Reading a nanobody's grip on migration and invasion enhancer 1

Let's begin with a single aspartate. It sits on a strand of our target, migration and invasion enhancer 1 from the fruit fly family Tephritidae, and the nanobody we start from sends three of its side chains to it. Here are the two chains, each numbered straight along the sequence shown.

Target: MENLNKISTAMGKSIQVDVEHCGLCAAHARQCRSLQKYIMNEQPDTDLVCRAGRRGSFEVVINGMLVHSKLQTQAFPSQDDILQRVKNVQAGLPPNYIKAENICTLM

Starting nanobody: QVQLQESGGGLVQPGGSLRLSCAASGFALKNANLRWYRQAPGEEREFVAFIEDSGDLINYADSVKGRFTISRDNGKNTLYLQMNSLKPEDTAVYFCVARQSFGGPSWGQGTQVTVSS

Modelled complex:
Amino acid sequence: MENLNKISTAMGKSIQVDVEHCGLCAAHARQCRSLQKYIMNEQPDTDLVCRAGRRGSFEVVINGMLVHSKLQTQAFPSQDDILQRVKNVQAGLPPNYIKAENICTLM
Amino acid sequence: QVQLQESGGGLVQPGGSLRLSCAASGFALKNANLRWYRQAPGEEREFVAFIEDSGDLINYADSVKGRFTISRDNGKNTLYLQMNSLKPEDTAVYFCVARQSFGGPSWGQGTQVTVSS
Repeated sequence: MENLNKISTAMGKSIQVDVEHCGLCAAHARQCRSLQKYIMNEQPDTDLVCRAGRRGSFEVVINGMLVHSKLQTQAFPSQDDILQRVKNVQAGLPPNYIKAENICTLM
Repeated sequence: QVQLQESGGGLVQPGGSLRLSCAASGFALKNANLRWYRQAPGEEREFVAFIEDSGDLINYADSVKGRFTISRDNGKNTLYLQMNSLKPEDTAVYFCVARQSFGGPSWGQGTQVTVSS
């Protein structure tokens, strides 16, 4: 029995979230910590790490996939939207997945 | 080379205490989210404790709250788990885990804790 292989397999299911935020403004760091607390309380096996980076940034990456860019949108993300995208990835769906019934509402 | 090495495990009687250490090399612990996990024989791994890279957020599994304390010493680049009021159900291999931003997790090899009379 290969106990180390079982441990490695279990670890491979974790969702990794990485956030690059502006290093010049304390408000961006606080936004990242707030998002981190929210996501990890709702999804305890999700790991979110903040990093100071480019001016004006707040870039959210889930398992290597960019899901929000403040550099492009000029807005912070909705925390509930980021949570839904984490849930989609955990379920094996694309991060931007939308149920068919919700598509009709958006028309 | 990123490496994590746990130590401080052993055999202890119920109600006893142990302090686990996790020495890190190849990176600074202050730049990583840090966790302890444990795994009992025949079971899946179980989350035990978490400390955020800034140190501001600390969480515990409900089964260990009030008995275990996670901490770190950035000067010694070492993560700790103080375990008090130990119970037979705390018997497991304990692992430390570190994840830096935009990197994957790094795991230690584990240290055995056995709580038995």

That aspartate is the target's D47. On the starting binder, N33 and R35 in CDR1 and R99 in CDR3 all hydrogen-bond to it or pair with its charge, and R99 also pairs with the target's D18. F102, in CDR3, spreads over D18, V19, E20, R51 and V61 of the target. CDR2 faces a different surface: F50 packs on the target's M40, E52 lies against R33 and Q36, D53 forms a salt bridge with R33, and L57 rests on K37.

Nobody has measured any of this at the bench: the structures are computed, and so is every change in binding I describe. Each step alters the incumbent, the best design so far, and you may like to guess each result before I give it.

The first step makes two mutations in CDR3, R to N at position 99 and S to R at position 101. Probably, the pair leaves the binder holding the target far less tightly, so the incumbent stays. The old R99 has salt bridges to D18 and D47, while S101 packs on V49 and R51. The model can't place either new side chain with confidence. Asparagine carries no charge, so losing those salt bridges may be part of the story, but the two mutations can't be separated.

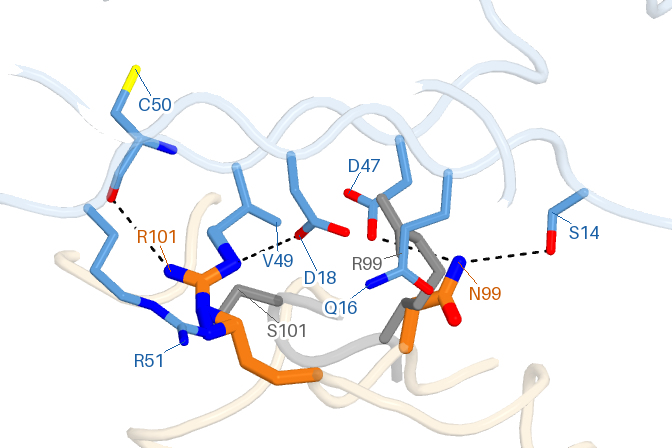
R to N at position 99 and S to R at position 101, with the old side chains in gray, the new ones in orange and target residues including D18, D47, V49 and R51 in blue. In every panel, a dashed line is a polar contact in that particular model; a bond that most other predictions lack is treated as absent in the text.

Next, S to T at position 101 together with F to L at position 102. From what the model says, this likely diminishes binding, and by a wide margin; the incumbent is unchanged. F102 is the broad contact we met at the start, and its backbone also hydrogen-bonds to D18. Neither replacement settles into a trustworthy position. Leucine is smaller than phenylalanine and not aromatic, so it may cover less of that surface, though the threonine could matter too.

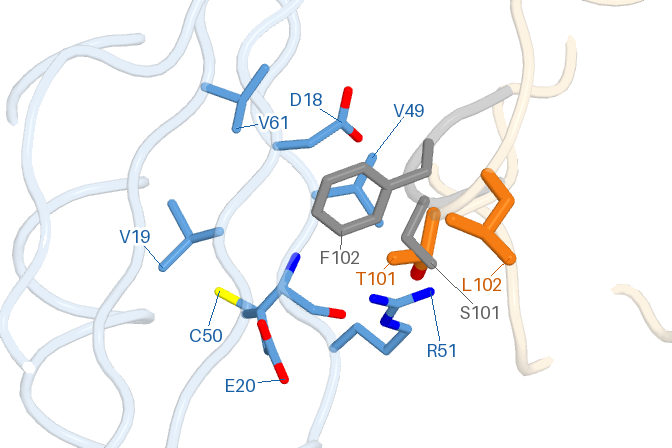
F to L at position 102 and S to T at position 101, laid onto the earlier design's pose, with target residues including D18, V19, E20, R51 and V61.

Now N to T at position 33 in CDR1, with L to E at position 57 in CDR2. In this model, the double mutant appears plainly worse at binding the target, and we keep the incumbent. N33 hydrogen-bonds to D47 and to the backbone of L48, and packs on V49; L57 packs on K37. The new side chains have no reliable placement, so the contacts don't tell us which change does the damage.

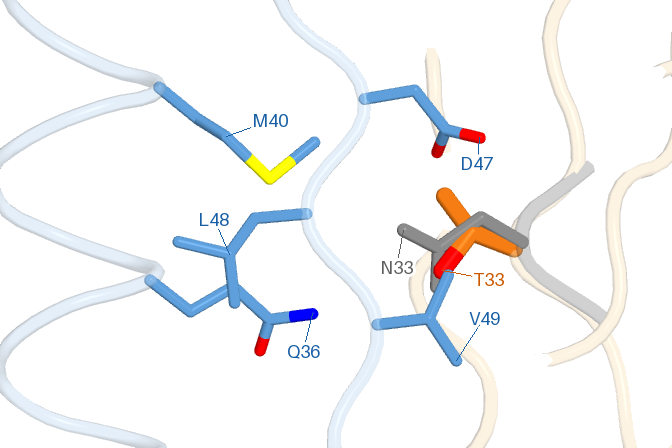
N to T at position 33, with target residues Q36, M40, D47, L48 and V49.

The following step joins R to Y at position 35, in CDR1, with F to V at position 102. According to the prediction, these make the binder much worse at holding the target, so neither is carried forward. R35 has a salt bridge with D47 and a hydrogen bond to the backbone of T46. Tyrosine can't supply that positive charge, and valine is smaller than phenylalanine. Either loss could contribute, but the new side chains' positions are uncertain.

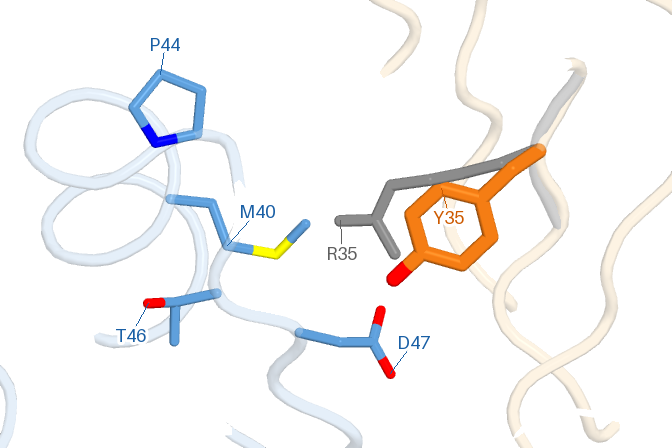
R to Y at position 35, laid onto the earlier design's pose, with target residues M40, P44, T46 and D47.

Here is a mutation on its own: E to L at position 52, in CDR2. Following it, this binder is predicted to bind the target much more tightly, and L52 enters the incumbent. The glutamate packs on R33 and Q36; the leucine packs on Q36 and M40. A nonpolar side chain plausibly suits the methionine better. The binder also shifts in its pose: R35 picks up a hydrogen bond to the backbone of P44, while R99 gives up two backbone hydrogen bonds, so the leucine's own contacts may not be the whole explanation.

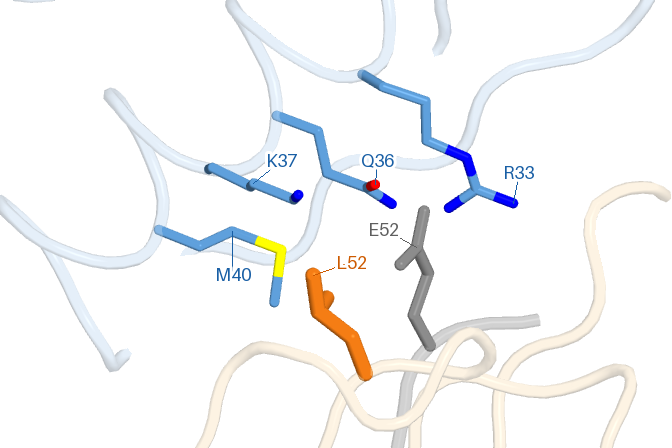
E to L at position 52, with target residues R33, Q36, K37 and M40.

With L52 in place, we take D to G at position 53 and P to I at position 105. All told, the double variant is predicted to bind the target far more weakly, and the incumbent holds its place. D53 has a salt bridge with R33, and glycine, lacking a side chain, makes no steady contact. Over in CDR3, isoleucine packs on Q16, which the proline only grazes. The lost charge pair is a reasonable suspect, but the isoleucine isn't cleared.

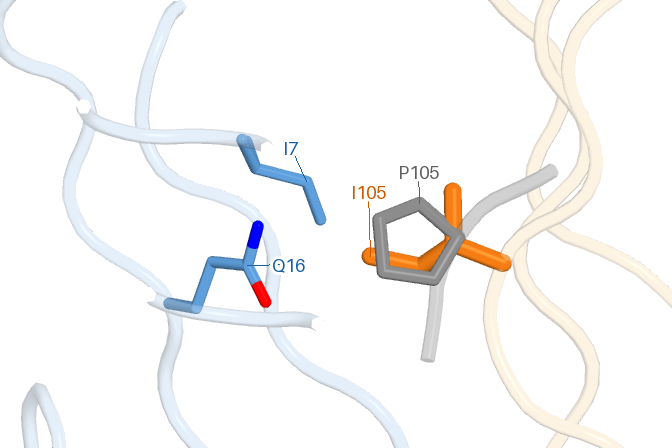
P to I at position 105, with target residues I7 and Q16.

Back to the middle of CDR3, with Q to R at position 100 and S to A at position 101. Probably, this pair leaves the binder gripping the target more tightly, a plain gain, and both mutations are carried forward. R100 makes only light contact with D18 and V49, much as Q100 does with V49. A101 packs on V49 and R51, where the serine has looser contact. Small, nonpolar alanine may suit V49, but the pose shifts as well, and this step can't divide the credit.

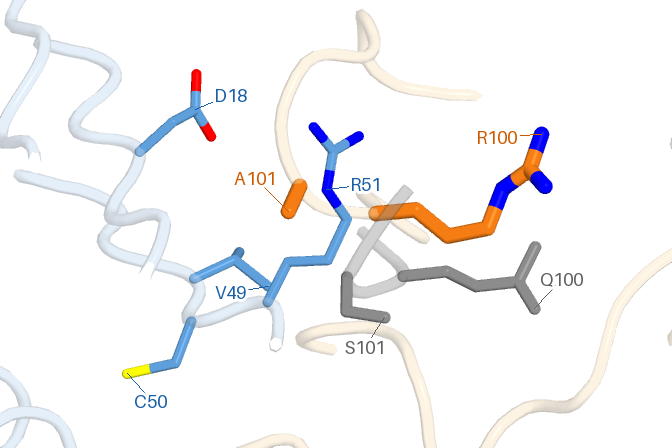
S to A at position 101 and Q to R at position 100, with target residues D18, V49, C50 and R51.

Now S to D at position 54 and R to F at position 99. From what the model says, the combination likely diminishes binding severely, and the incumbent remains. D54 adds a salt bridge with R33 while still packing on it. F99 still packs on Q16 and D47, but R99's salt bridges to D18 and D47 are gone, along with its backbone hydrogen bonds. An uncharged ring can't replace those charge pairs, which may outweigh the new one at R33.

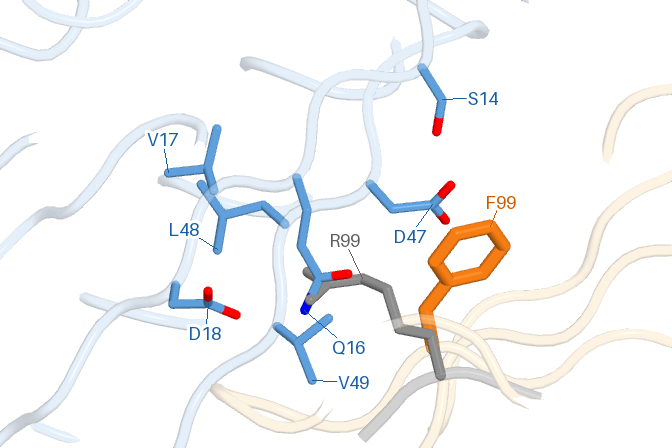
R to F at position 99, with target residues including Q16, V17, D18 and D47.

One of the newer residues gets its own test: R to S at position 100. In this model, the binder appears no better or worse at binding the target, so the incumbent, with R100, stays. Arginine brushes D18 and V49; serine brushes V49 and R51. With so little contact either way, the position probably has little to lose. Some contacts elsewhere come and go, with no net effect on the prediction.

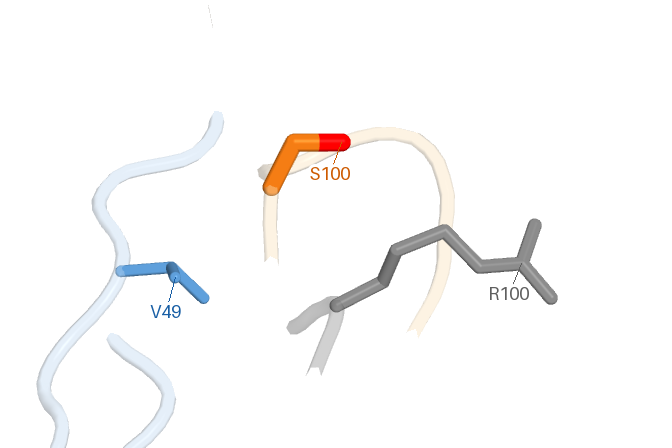
R to S at position 100, with target residue V49.

Another single mutation, R to G at position 35. According to the prediction, it makes the binder worse at holding the target, and we don't keep it. In the incumbent, R35 packs on M11 and D47 and has a salt bridge with D47. Glycine makes no steady contact with the target. Since this mutation stands alone, the missing side chain and its charge are the likely reason.

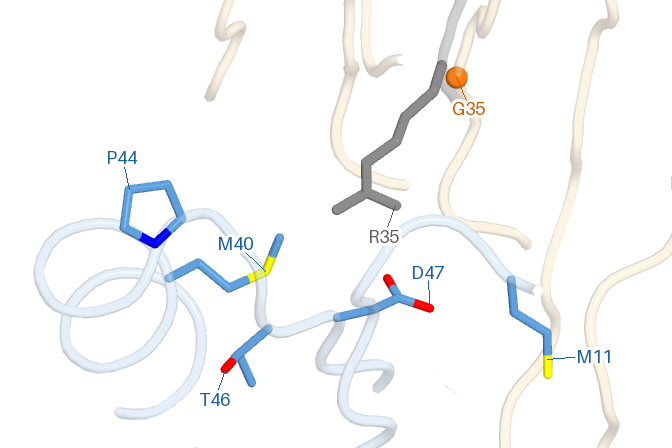
R to G at position 35, with target residues M11, M40, P44, T46 and D47.

We return to position 33 with N to T, this time alone. Following it, the binder is predicted to bind the target far less tightly, and N33 stays in the incumbent. The threonine keeps the hydrogen bond to D47 and still packs on D47 and V49. What disappears is the hydrogen bond to the backbone of L48. Asparagine's longer, amide-bearing side chain probably serves both partners in a way threonine's can't.

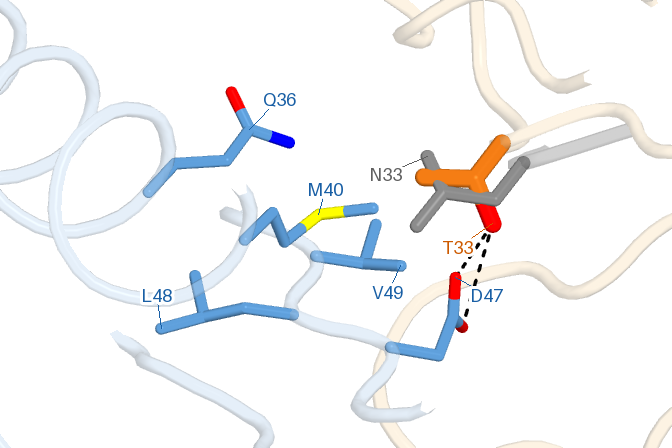
N to T at position 33, with target residues Q36, M40, D47, L48 and V49.

Then D to T at position 56, in CDR2, alongside R to S at position 99. All told, this variant is predicted to bind the target much more weakly, leaving the incumbent as it was. D56 packs on K37 and forms a salt bridge with it; T56 has no steady contact. S99 retains a hydrogen bond to D47 but none of the arginine's salt bridges. Both mutations remove a charge that faces an opposite one, so either may be costly.

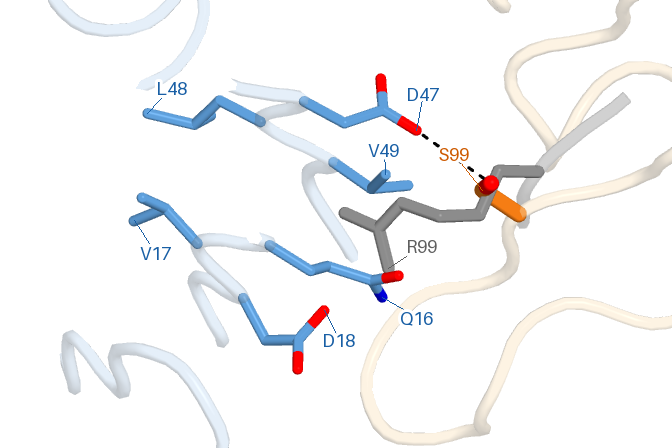
R to S at position 99, with target residues Q16, V17, D18, D47, L48 and V49.

Position 56 comes round again, D to H, paired with P to D at position 105. Probably, these leave the binder holding the target less tightly, a plain loss, and the incumbent is retained. Once more the salt bridge with K37 goes. P105 packs on M11, whereas D105 only skims Q16. A charged aspartate is a poor match for a methionine, which may add to the loss, but the pose moves too and the blame stays shared.

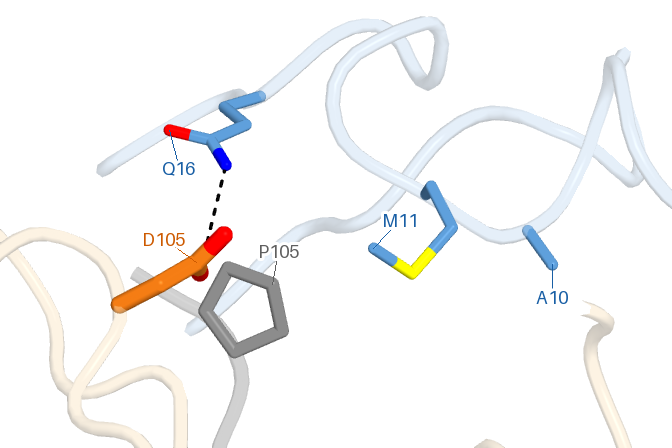
P to D at position 105, with target residues A10, M11 and Q16.

Next come N to G at position 33 and G to S at position 104. From what the model says, they likely diminish binding by a large margin, and neither is adopted. N33's hydrogen bonds to D47 and the L48 backbone vanish, leaving G33 in faint contact with D47 and V49. Position 104 offers little contact before or after. The missing asparagine side chain is the more obvious loss, though this step doesn't isolate it.

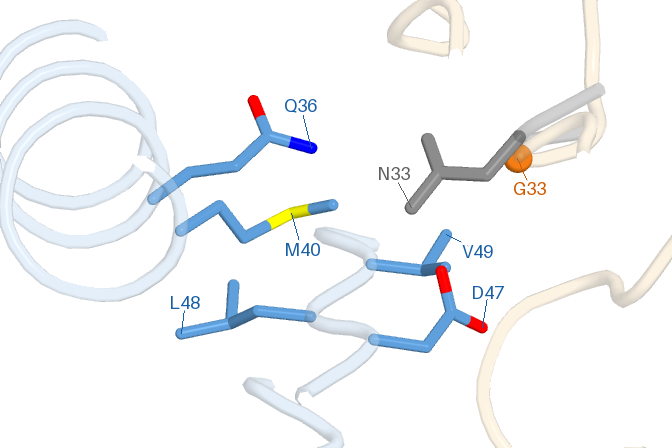
N to G at position 33, with target residues Q36, M40, D47, L48 and V49.

Now L to R at position 57 and G to H at position 103. In this model, the double mutant appears better at binding the target, by a plain margin, and both changes join the incumbent. L57 packs on N41. R57 packs on M40 and hydrogen-bonds to its backbone and to N41. A long, polar side chain plausibly suits this patch. H103, like the glycine before it, only grazes Q16, but its share in the gain remains untested.

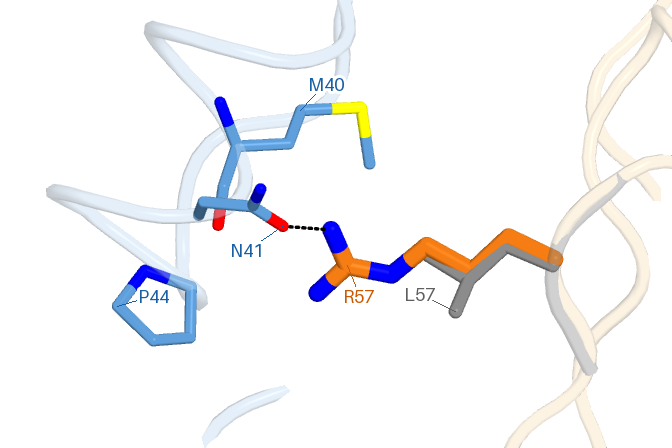
L to R at position 57, the old binder laid onto the new pose, with target residues M40, N41 and P44.

That new arginine is changed at once, R to D at position 57, together with D to L at position 53. According to the prediction, the pair makes the binder far worse at holding the target, so the incumbent keeps R57 and D53. D57 gains a salt bridge with K37 but loses the bonds to M40 and N41. L53 drops the salt bridge with R33 and the hydrogen bonds to Q36 and the C50 backbone. Nonpolar leucine can't replace those polar contacts, which may explain part of the fall.

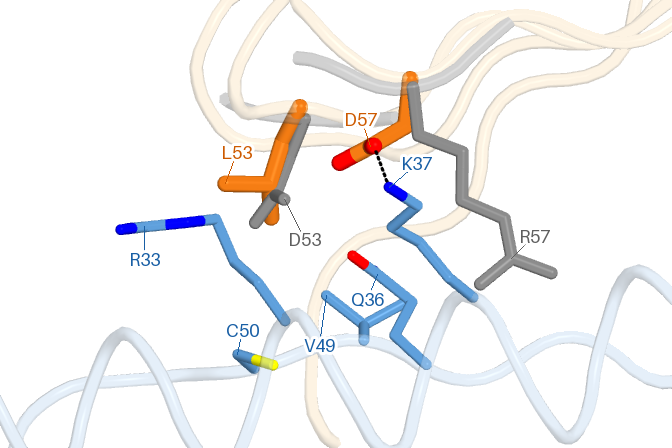
R to D at position 57 and D to L at position 53, the old binder laid onto the new pose, with target residues R33, Q36, K37, V49 and C50.

Our next step changes CDR1 twice, N to R at position 33 and R to V at position 35. Following these, the binder is predicted to bind the target far less tightly, and the incumbent stands. R33 on the binder gains salt bridges with D18 and D47, but its charge lies close to the target's R51, which is also positive. V35 makes no steady contact, ending the old salt bridge with D47, and L52 loses its packing on Q36 and M40. That repulsion and the lost contacts may outweigh the new charge pairs.

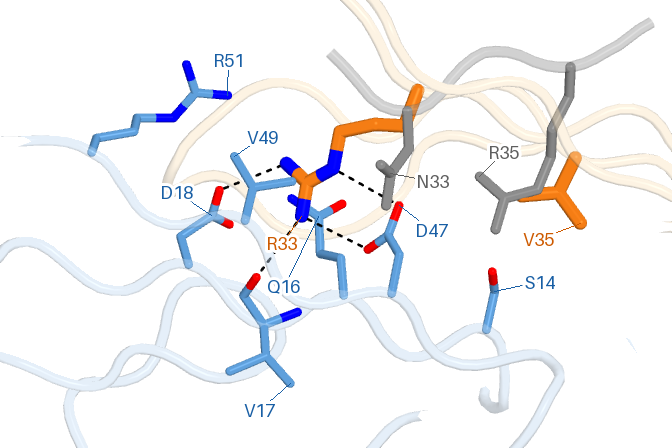
N to R at position 33 and R to V at position 35, with target residues including D18, D47, V49 and R51.

That leaves the incumbent as our overall best, predicted to bind far more strongly than the starting nanobody. It carries L52, R57, R100, A101 and H103.

Final nanobody: QVQLQESGGGLVQPGGSLRLSCAASGFALKNANLRWYRQAPGEEREFVAFILDSGDRINYADSVKGRFTISRDNGKNTLYLQMNSLKPEDTAVYFCVARRAFHGPSWGQGTQVTVSS

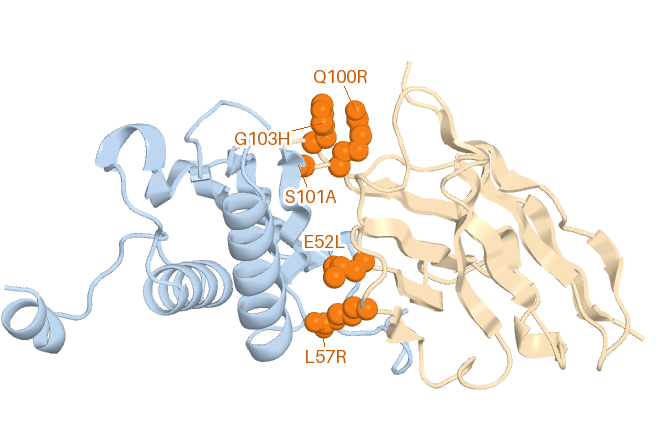
The whole final complex, with the target in pale blue, the binder in pale orange and the side chains that differ from the start as orange spheres.

So what does this target want from a binder? Around D47 and D18, the predictions favor positive charge in the right places. R99 serves both acids, and every replacement tried there falls far behind, though always with a second mutation. R35 is supported by its own test: glycine alone is worse. At position 33, asparagine is favored over threonine even in isolation, and an extra arginine there, tried alongside the loss of R35, doesn't help.

On the helix side, the clearest lesson is L52, a nonpolar side chain beside M40. D53 looks valuable opposite R33, and R57 looks suited to M40 and N41, but both readings come from paired mutations. D56 may help through K37, with the same caution, and that contact is not among those in the final interface.

In CDR3, the predictions favor keeping the broad aromatic F102 and a small residue at 101, again without isolated tests. P105 is best left alone on present evidence, while position 100 accepts arginine or serine equally.

What to avoid, then, is removing charges that face opposite charges, trimming N33 or F102, or assuming that a new salt bridge repays what it displaces. Whether any of these nanobodies truly binds remains a question for the bench.